How do you grip a protein surface where acids and bases sit side by side, with a little hydrophobic surface among them? A charge that suits one residue may repel its neighbour, and every buried polar group needs a partner to replace the water it loses. That is the problem posed by our site on molybdopterin converting factor, subunit 1, from Bacillota.

Here is the target: MKIEVRLFAYFREGRDKKYFMEINKENITSRHILEELNIKVEEVAILLINGRDGKVDTLLKDGDVLSLFPPVGGG

Our starting binder is an antibody Fv: VH: QVQLVQSGAEVKKPGASVKVSCKASGYTFTDYIMHWVRQAPGQGLEWMGYINLLLGLIKYNEKFKGKATMTSDTSASTAYMELSSLRSDDTAVYYCARGLARSHGMGYWGQGTTVTVSS VL: DIVMTQSPSTLSASVGDRVTITCKASQSIRNKLAWYQQKPGKAPKLLISDASKLQSGVPSRFSGSGSGTEFTLTISSLQPDDFATYFCQQILSAPFTFGQGTKLEIK

Structure prediction before any mutation:
């Protein structure tokens, strides 16, 4: 399955804004993607799957776009 | 307890290849990332790449693309790194290291495998 | 590639001293930095992850601080067992580059 990952705000610091991942496994969730990118679940304020609110443990499917936003504001 | 046991020291001639093994125990092998790191004699540490066994992804340091090939045998809980077209400057200690559960910090290391390339 | 620069390259100190080793990143890595200790002939040992998170079994005299581009490893009261080479590593994004190392020599 092929997943696009988009990083926003300070998640972009020190790395790319977009990632394309070709994953040869089943039952993959956003949690697994976060671990690959070294982002803790607690650091994510908004998680979108294909532009809509998603849950971290929802199964991903081929062609999904995952968008990750940290908390807004001072920090 | 987590253990990573690597294959023994190797002496190779230039142009040969070598395959280093890293047998894991004490954890679910397919749930973690396995890194490879090298250290030339008297030198610092150099990250070579990893295999994310959970996702089935491999990422190489560009410096080692075409030199190193990382594979695994999940039935044997073993990671492998093959080095091709060996040169004298490939002489180093090669480590496998497992990442932490939620981090790329390398919490568990193999004992190292010395690869010596000499004519 | 994110370049990690350690200072000093070599540090001599006495038992009981407070020792500070610094690591600078060429761009922000937030708190995604690890510190390792390596003794001659041994594999590295993870001391600190995420800049300041002390690993299990590591003595409390070790501490880490910093964020962004500047980080420090501190040993509050140097012990004979602390003679080693110390490496920082950025763990934000591949390639996960190491600093060049700091050799700590005990007088």
């Amino acid at each position: 399955m092929k997943i696009e990952v988009r990083l926003f705000a300070y998640f972009r610091e020190g790395r790319d804004k977009k990632y394309f991942m070709e994953i040869n496994k089943e039952n993959i969730t956003s949690r697994h993607i976060l671990e690959e990118l070294n982002i803790k679940v607690e650091e994510v304020a908004i998680l979108l799957i294909n532009g809509r609110d998603g849950k971290v443990d929802t199964l991903l499917k081929d062609g999904d776009v995952l968008s990750l936003f940290p908390p807004v504001g001072g920090g | 307890q987590v253990q990573l046991v690597q294959s023994g020291a190797e002496v190779k001639k230039p142009g040969a290849s070598v395959k280093v093994s890293c047998k894991a125990s004490g954890y679910t092998f397919t749930d973690y990332i396995m890194h490879w790191v090298r250290q030339a004699p008297g030198q610092g540490l150099e990250w070579m790449g990893y295999i994310n066994l959970l996702l089935g992804l491999i990422k190489y340091n560009e410096k080692f693309k075409g030199k190193a090939t990382m594979t695994s045998d999940t039935s044997a809980s073993t990671a492998y790194m093959e080095l091709s077209s060996l040169r004298s400057d490939d002489t180093a200690v090669y480590y496998c290291a497992r990442g932490l559960a939620r981090s790329h910090g390398m919490g568990y290391w193999g004992q190292g495998t010395t690869v010596t390339v000499s004519s | 590639d994110i370049v990690m620069t350690q200072s000093p390259s070599t540090l001599s100190a006495s038992v009981g001293d407070r020792v500070t080793i610094t690591c600078k990143a060429s761009q922000s890595i937030r708190n995604k930095l690890a510190w390792y200790q390596q003794k001659p002939g041994k594999a590295p040992k993870l001391l600190i992850s995420d800049a300041s998170k002390l690993q299990s079994g590591v003595p409390s005299r070790f501490s880490g601080s910093g964020s962004g581009t500047e980080f420090t490893l501190t040993i509050s009261s140097l012990q004979p067992d602390d003679f080693a080479t110390y490496f920082c590593q950025q763990i934000l994004s591949a390639p996960f580059t190491f600093g060049q190392g700091t050799k700590l020599e005990i007088k």

All the structures are predictions, and the changes in binding are calculated from them, with nothing measured. I label binder residues HC or LC, for heavy or light chain, and residues without a label belong to the target. Numbering runs sequentially along each chain.

At the start, HC loop H2 lies against the target helix carrying His32 and Glu36. The LC meets the stretches from Tyr10 to Arg15 and from Asn38 to Glu43. Each candidate is made from the best design so far and compared with it.

We begin with HC Leu55Tyr/LC Ile91Asp, which is predicted to weaken binding. HC Leu55 nestles among Ile23, Ile28, His32, Ile33 and Glu36, while LC Ile91 hydrogen-bonds to Asn38 through its backbone. The variant cannot be placed reliably. Tyrosine may be too bulky for the leucine's niche, but this pair alone cannot tell us which edit is responsible.

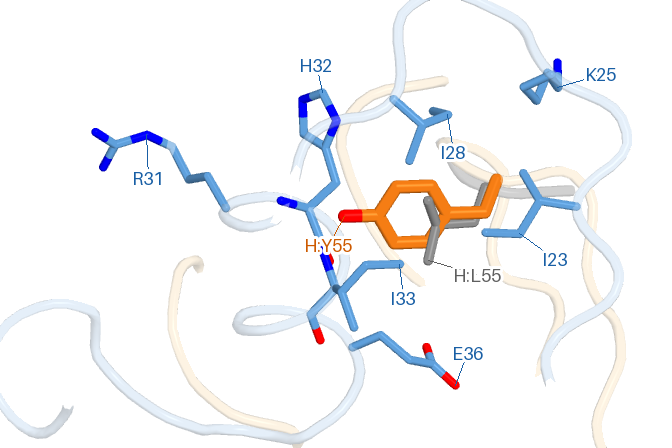
HC Leu55Tyr, laid onto the earlier pose near Ile23, Ile28, His32 and Ile33, with the old side chain gray, the new one orange and target residues blue. Here and below, any dashes link polar atoms that lie close in one sampled model; the text goes by what most predictions agree on, which may be fewer bonds.

HC Leu53Met/Leu54Asn also ranks lower. In loop H2, HC Leu53 only grazes Lys25, whereas HC Leu54 rests on His32. Trading that hydrophobic contact for a polar amide is a plausible cost, though we have no dependable structure and the edits come together.

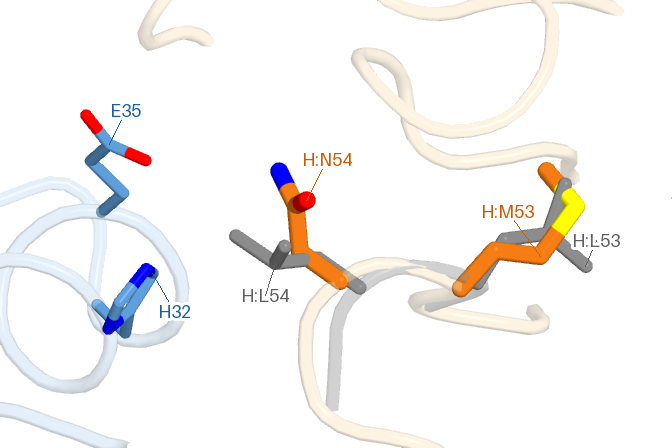
HC Leu53Met/Leu54Asn, shown with His32 and Glu35.

Now take HC Leu55Trp alone: a predicted loss. Again the binding geometry is uncertain, but here we can assign the effect to one position. I infer that the hollow around Ile23, Ile28 and Ile33 accommodates leucine better than a large, rigid ring, which fits the tyrosine candidate too.

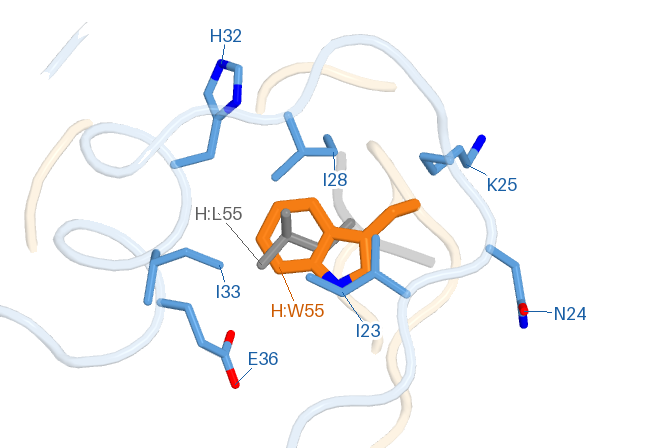
HC Leu55Trp, laid onto the earlier pose among Ile23, Ile28, His32, Ile33 and Glu36.

With HC Arg102Tyr/LC Lys32Glu, predicted affinity is about the same. HC Arg102, in H3, gives up a salt bridge to Glu42. LC Lys32, in L1, gives up one to Glu43, along with a hydrogen bond to the Asn38 backbone. Their replacements merely brush Glu35 and Asn38, respectively. Perhaps these salt bridges barely repay the cost of taking their charges out of water. We keep the starting design.

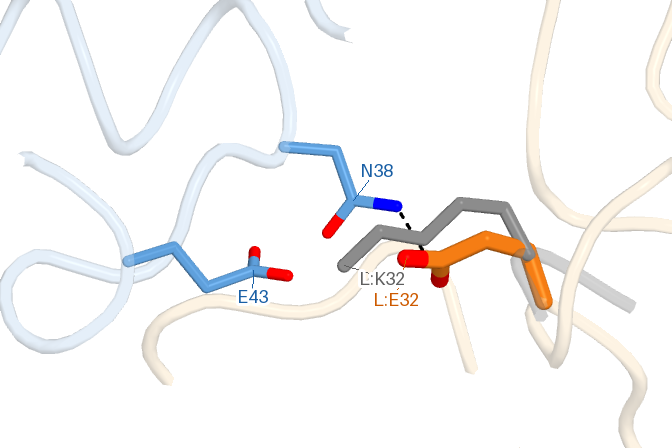
LC Lys32Glu beside Asn38 and Glu43.

HC Arg102Tyr by itself leaves the ranking essentially unchanged. The bridge to Glu42 gives way to a ring lying against Arg31 and Glu35, and LC Arg30 picks up contacts with Tyr10 and Glu13. Packing seems to be an even trade for charge pairing here, and the edit is not kept.

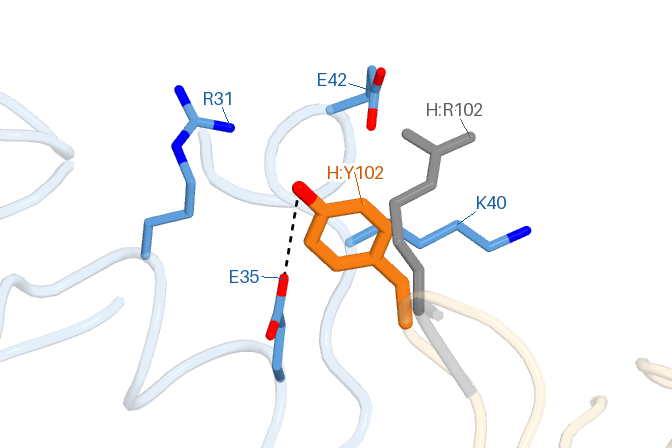
HC Arg102Tyr with Arg31, Glu35, Lys40 and Glu42.

LC Lys32Tyr/Ile91Asp is predicted to strengthen binding. Where the lysine paired with Glu43, the tyrosine hydrogen-bonds to that acid and to the Lys40 backbone, and packs against both residues. LC Asp91, in L3, retains the backbone bond to Asn38, and HC His104 gains a hydrogen bond to Asn38 as well. A ring that supplies surface and a hydroxyl is an attractive explanation, but the aspartate may contribute. Both edits go forward.

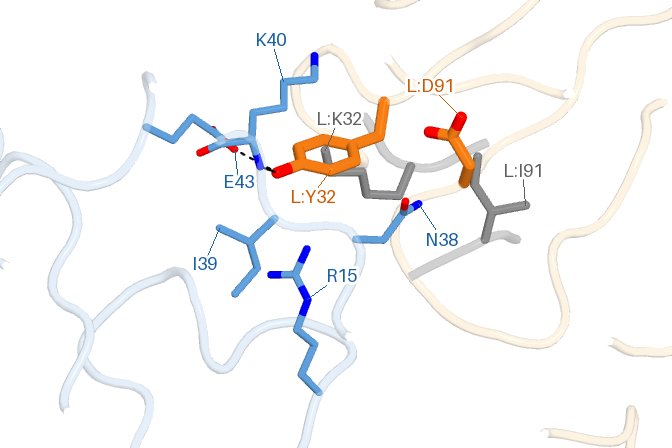
LC Lys32Tyr/Ile91Asp with Arg15, Asn38, Lys40 and Glu43.

Next comes LC Asn31Ser/Asp91Leu, and predicted affinity is lower. The serine still hydrogen-bonds to Lys40, as the asparagine does, and the leucine preserves the backbone bond to Asn38. The contacts do not explain this result.

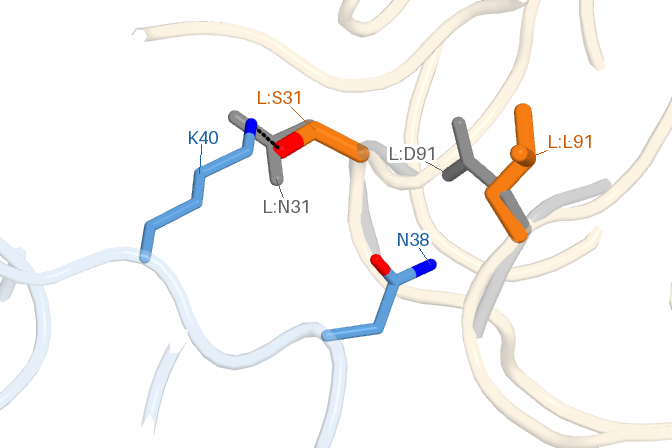
LC Asn31Ser/Asp91Leu near Asn38 and Lys40.

HC Leu54Pro/LC Tyr32Phe gives a predicted loss. Proline only skims His32, where leucine packs, and it also constrains the loop's backbone. Phenylalanine lacks the hydroxyl, loses the hydrogen bonds to Glu43 and the Lys40 backbone, and settles against Asn38. Either edit could account for the drop.

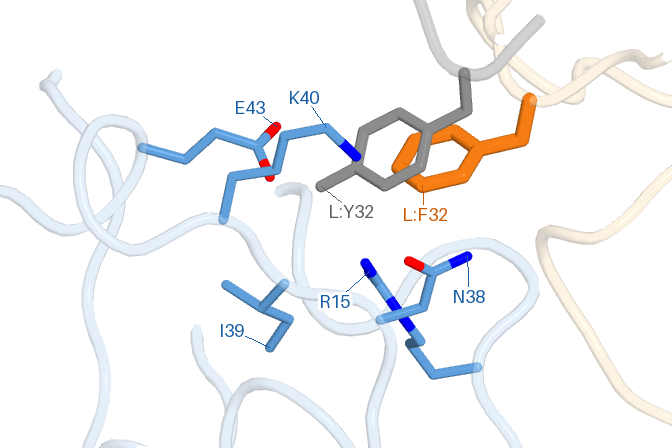
LC Tyr32Phe with Asn38, Lys40 and Glu43.

HC Tyr50Trp/LC Tyr32Pro ranks lower than the best design so far. HC Tyr50 hydrogen-bonds to both the side chain and backbone of Glu36, while tryptophan just lies against Glu36 and Asn38. The LC proline has no lasting contact, and the whole binder shifts. Losing the tyrosines' hydrogen bonds probably matters, though the movement makes the cost hard to apportion.

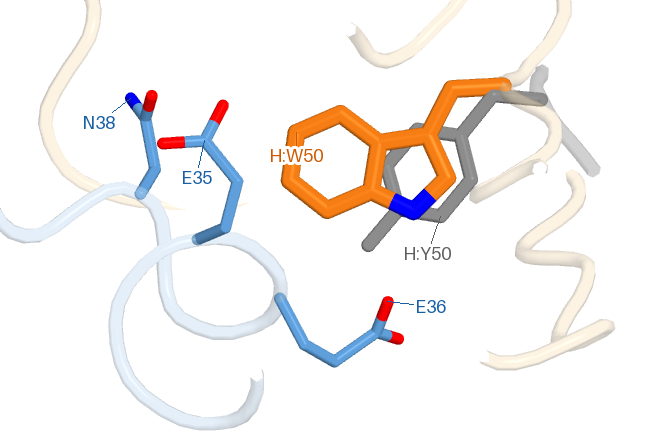
HC Tyr50Trp beside Glu35, Glu36 and Asn38.

The single edit HC Leu54Ile brings a predicted gain, and we carry it forward. Both isomers rest on His32, so the contacts offer no clear reason. Isoleucine branches closer to the backbone and may fit or steady the loop better, while keeping the hydrophobic reach that asparagine and proline lack.

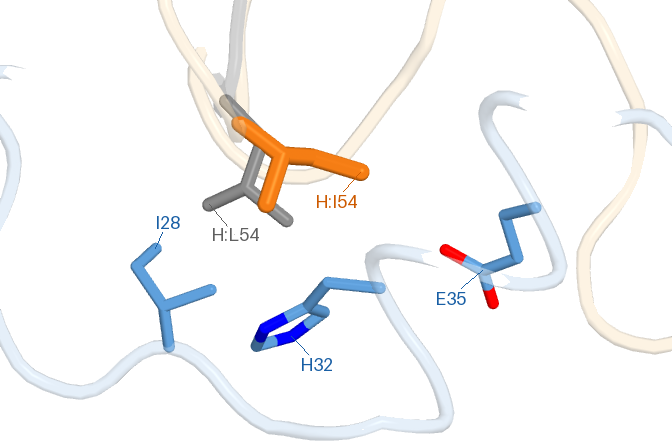
HC Leu54Ile with Ile28, His32 and Glu35.

For HC Asn52His/LC Arg30Glu, predicted affinity is far lower. HC Asn52 hydrogen-bonds to Glu36. LC Arg30 lies on Tyr10 and pairs with Glu43, despite having Arg15 nearby. No trustworthy arrangement emerges for the variant, so I can only suggest that histidine disturbs the bond to Glu36, or that the new glutamate is repelled by neighbouring acids.

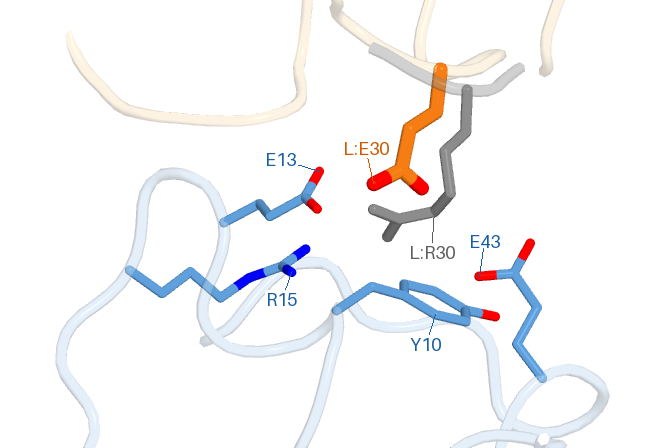
LC Arg30Glu among Tyr10, Glu13, Arg15 and Glu43.

HC Tyr50Ser/LC Arg30Glu produces a large predicted loss. The short serine loses the tyrosine's hold on Glu36, although HC Lys59 now forms a salt bridge there. LC Glu30 still touches Tyr10, but sits close to Glu13 and Glu43. Reversing the charge relieves the repulsion from Arg15 only to face these acids. Both candidates with this reversal fare badly, though neither isolates it.

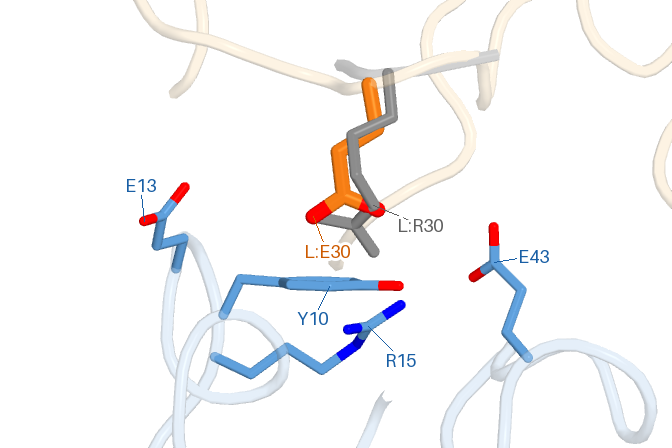
LC Arg30Glu in this candidate, with Tyr10, Glu13, Arg15 and Glu43.

HC Ala101Lys/LC Asn31Lys ranks higher and becomes the best design so far. HC position 101, in H3, has no persistent target contact before or after. The LC edit removes hydrogen bonds to Lys40, and LC Tyr32 stops packing on that residue. So the contacts leave the predicted gain unexplained. Longer-range attraction to the target's acids is one possibility.

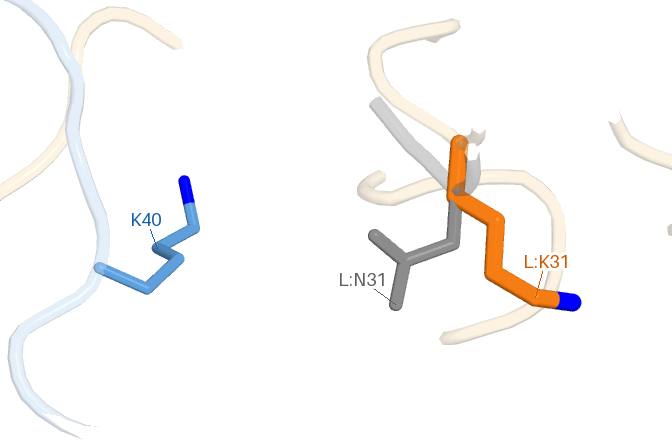
LC Asn31Lys near Lys40.

HC Tyr50Trp/Leu57Ile is predicted to weaken binding greatly. Both new H2 side chains still pack against Glu36, but the tyrosine's hydrogen bond is gone. So are the bonds from HC His104 to the Glu35 backbone and from LC Tyr32 to the Asn38 backbone. The missing hydroxyl fits the other replacements of HC Tyr50, although the isoleucine may add its own cost.

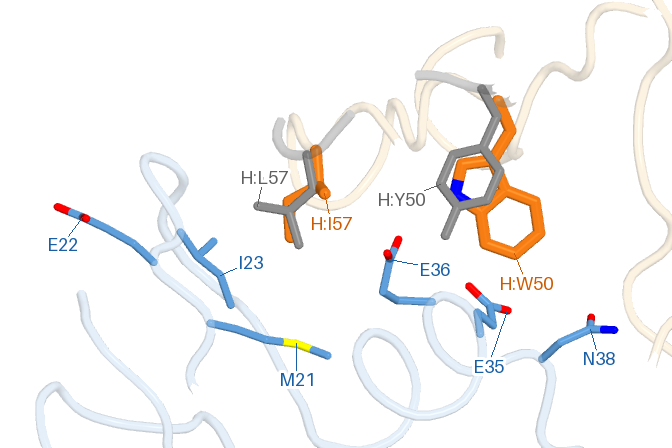
HC Tyr50Trp/Leu57Ile with Met21, Ile23, Glu36 and Asn38.

HC Asn52Tyr/His104Leu ranks far lower. Before the edits, HC Asn52 bonds to Glu36, while HC His104 bonds to the backbone of Glu35 and Glu36 and leans on Asn38. Leucine's side chain cannot make such bonds, and tyrosine is much longer than asparagine. That reasoning stays tentative, because the variant's position on the target is unresolved.

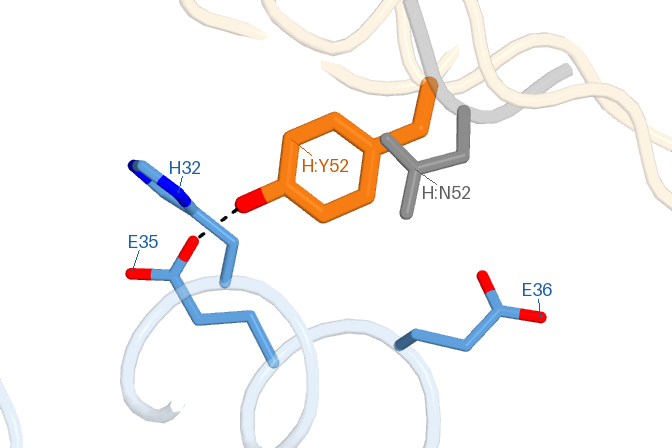
HC Asn52Tyr with His32, Glu35 and Glu36.

With HC Asn52Gly/LC Ser93Glu, we get a large predicted loss. Glycine has no side chain to bond with Glu36. In L3, the glutamate forfeits the serine's packing and hydrogen bond at the Gly14 backbone, and hardly reaches Asn38. The binder moves, HC Tyr50 loses its bond to Glu36, and HC Leu55 slips off Ile28 and His32. One or both of these small polar residues may keep the interface aligned.

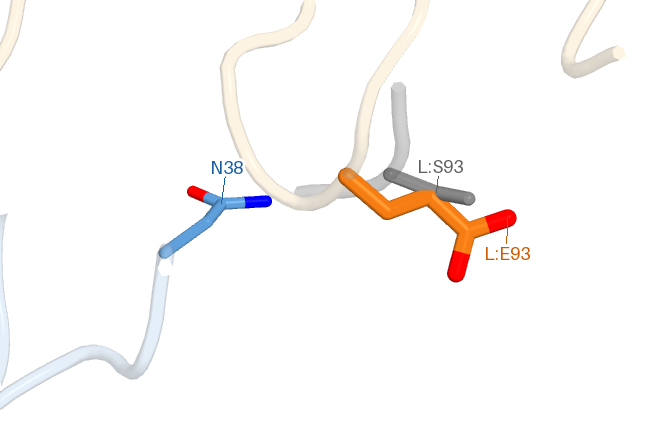
LC Ser93Glu near Asn38, with the old binder laid onto the new pose.

The best design overall therefore carries HC Leu54Ile/Ala101Lys and LC Asn31Lys/Lys32Tyr/Ile91Asp. Its predicted affinity is far higher than that of the start, and its interface is modelled with moderate confidence.

Here is its sequence: VH: QVQLVQSGAEVKKPGASVKVSCKASGYTFTDYIMHWVRQAPGQGLEWMGYINLILGLIKYNEKFKGKATMTSDTSASTAYMELSSLRSDDTAVYYCARGLKRSHGMGYWGQGTTVTVSS VL: DIVMTQSPSTLSASVGDRVTITCKASQSIRKYLAWYQQKPGKAPKLLISDASKLQSGVPSRFSGSGSGTEFTLTISSLQPDDFATYFCQQDLSAPFTFGQGTKLEIK

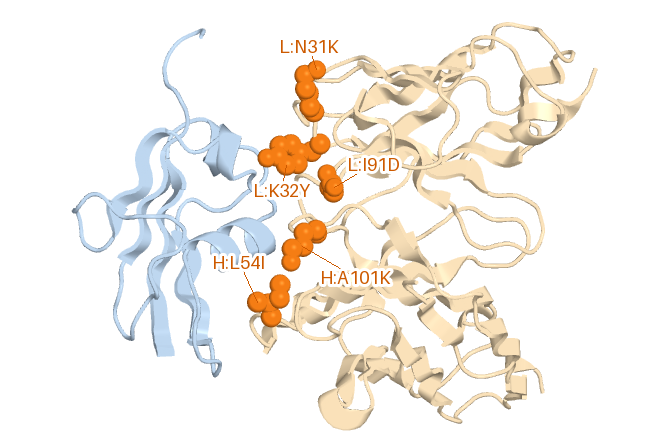
The whole final complex, with the target pale blue, the binder pale orange and the side chains that differ from the start as orange spheres.

So what does this target want from a binder? The predictions favor neutral hydrogen-bond donors around Glu36: tyrosine at HC 50, asparagine at HC 52, and histidine at HC 104 for the target's backbone. Beside them they favor aliphatic side chains, with HC Ile54 on His32 and HC Leu55 among Ile23, Ile28 and Ile33.

On the LC, they favor tyrosine at position 32 to reach Asn38 and Glu43, arginine at 30 against Tyr10, and a small serine at 93 against Gly14. LC Asp50 pairs with Lys40, though no edit tests it. LC Asp91 and the lysines at HC 101 and LC 31 arrive in favorable pairs with their own roles unresolved, and HC 102 accepts arginine or tyrosine.

Remembering that most of the evidence comes from paired edits, the predictions argue against large rings at HC 55, asparagine or proline at HC 54, an acid at LC 30, and any edit that strips Glu36 of its hydrogen-bond partners.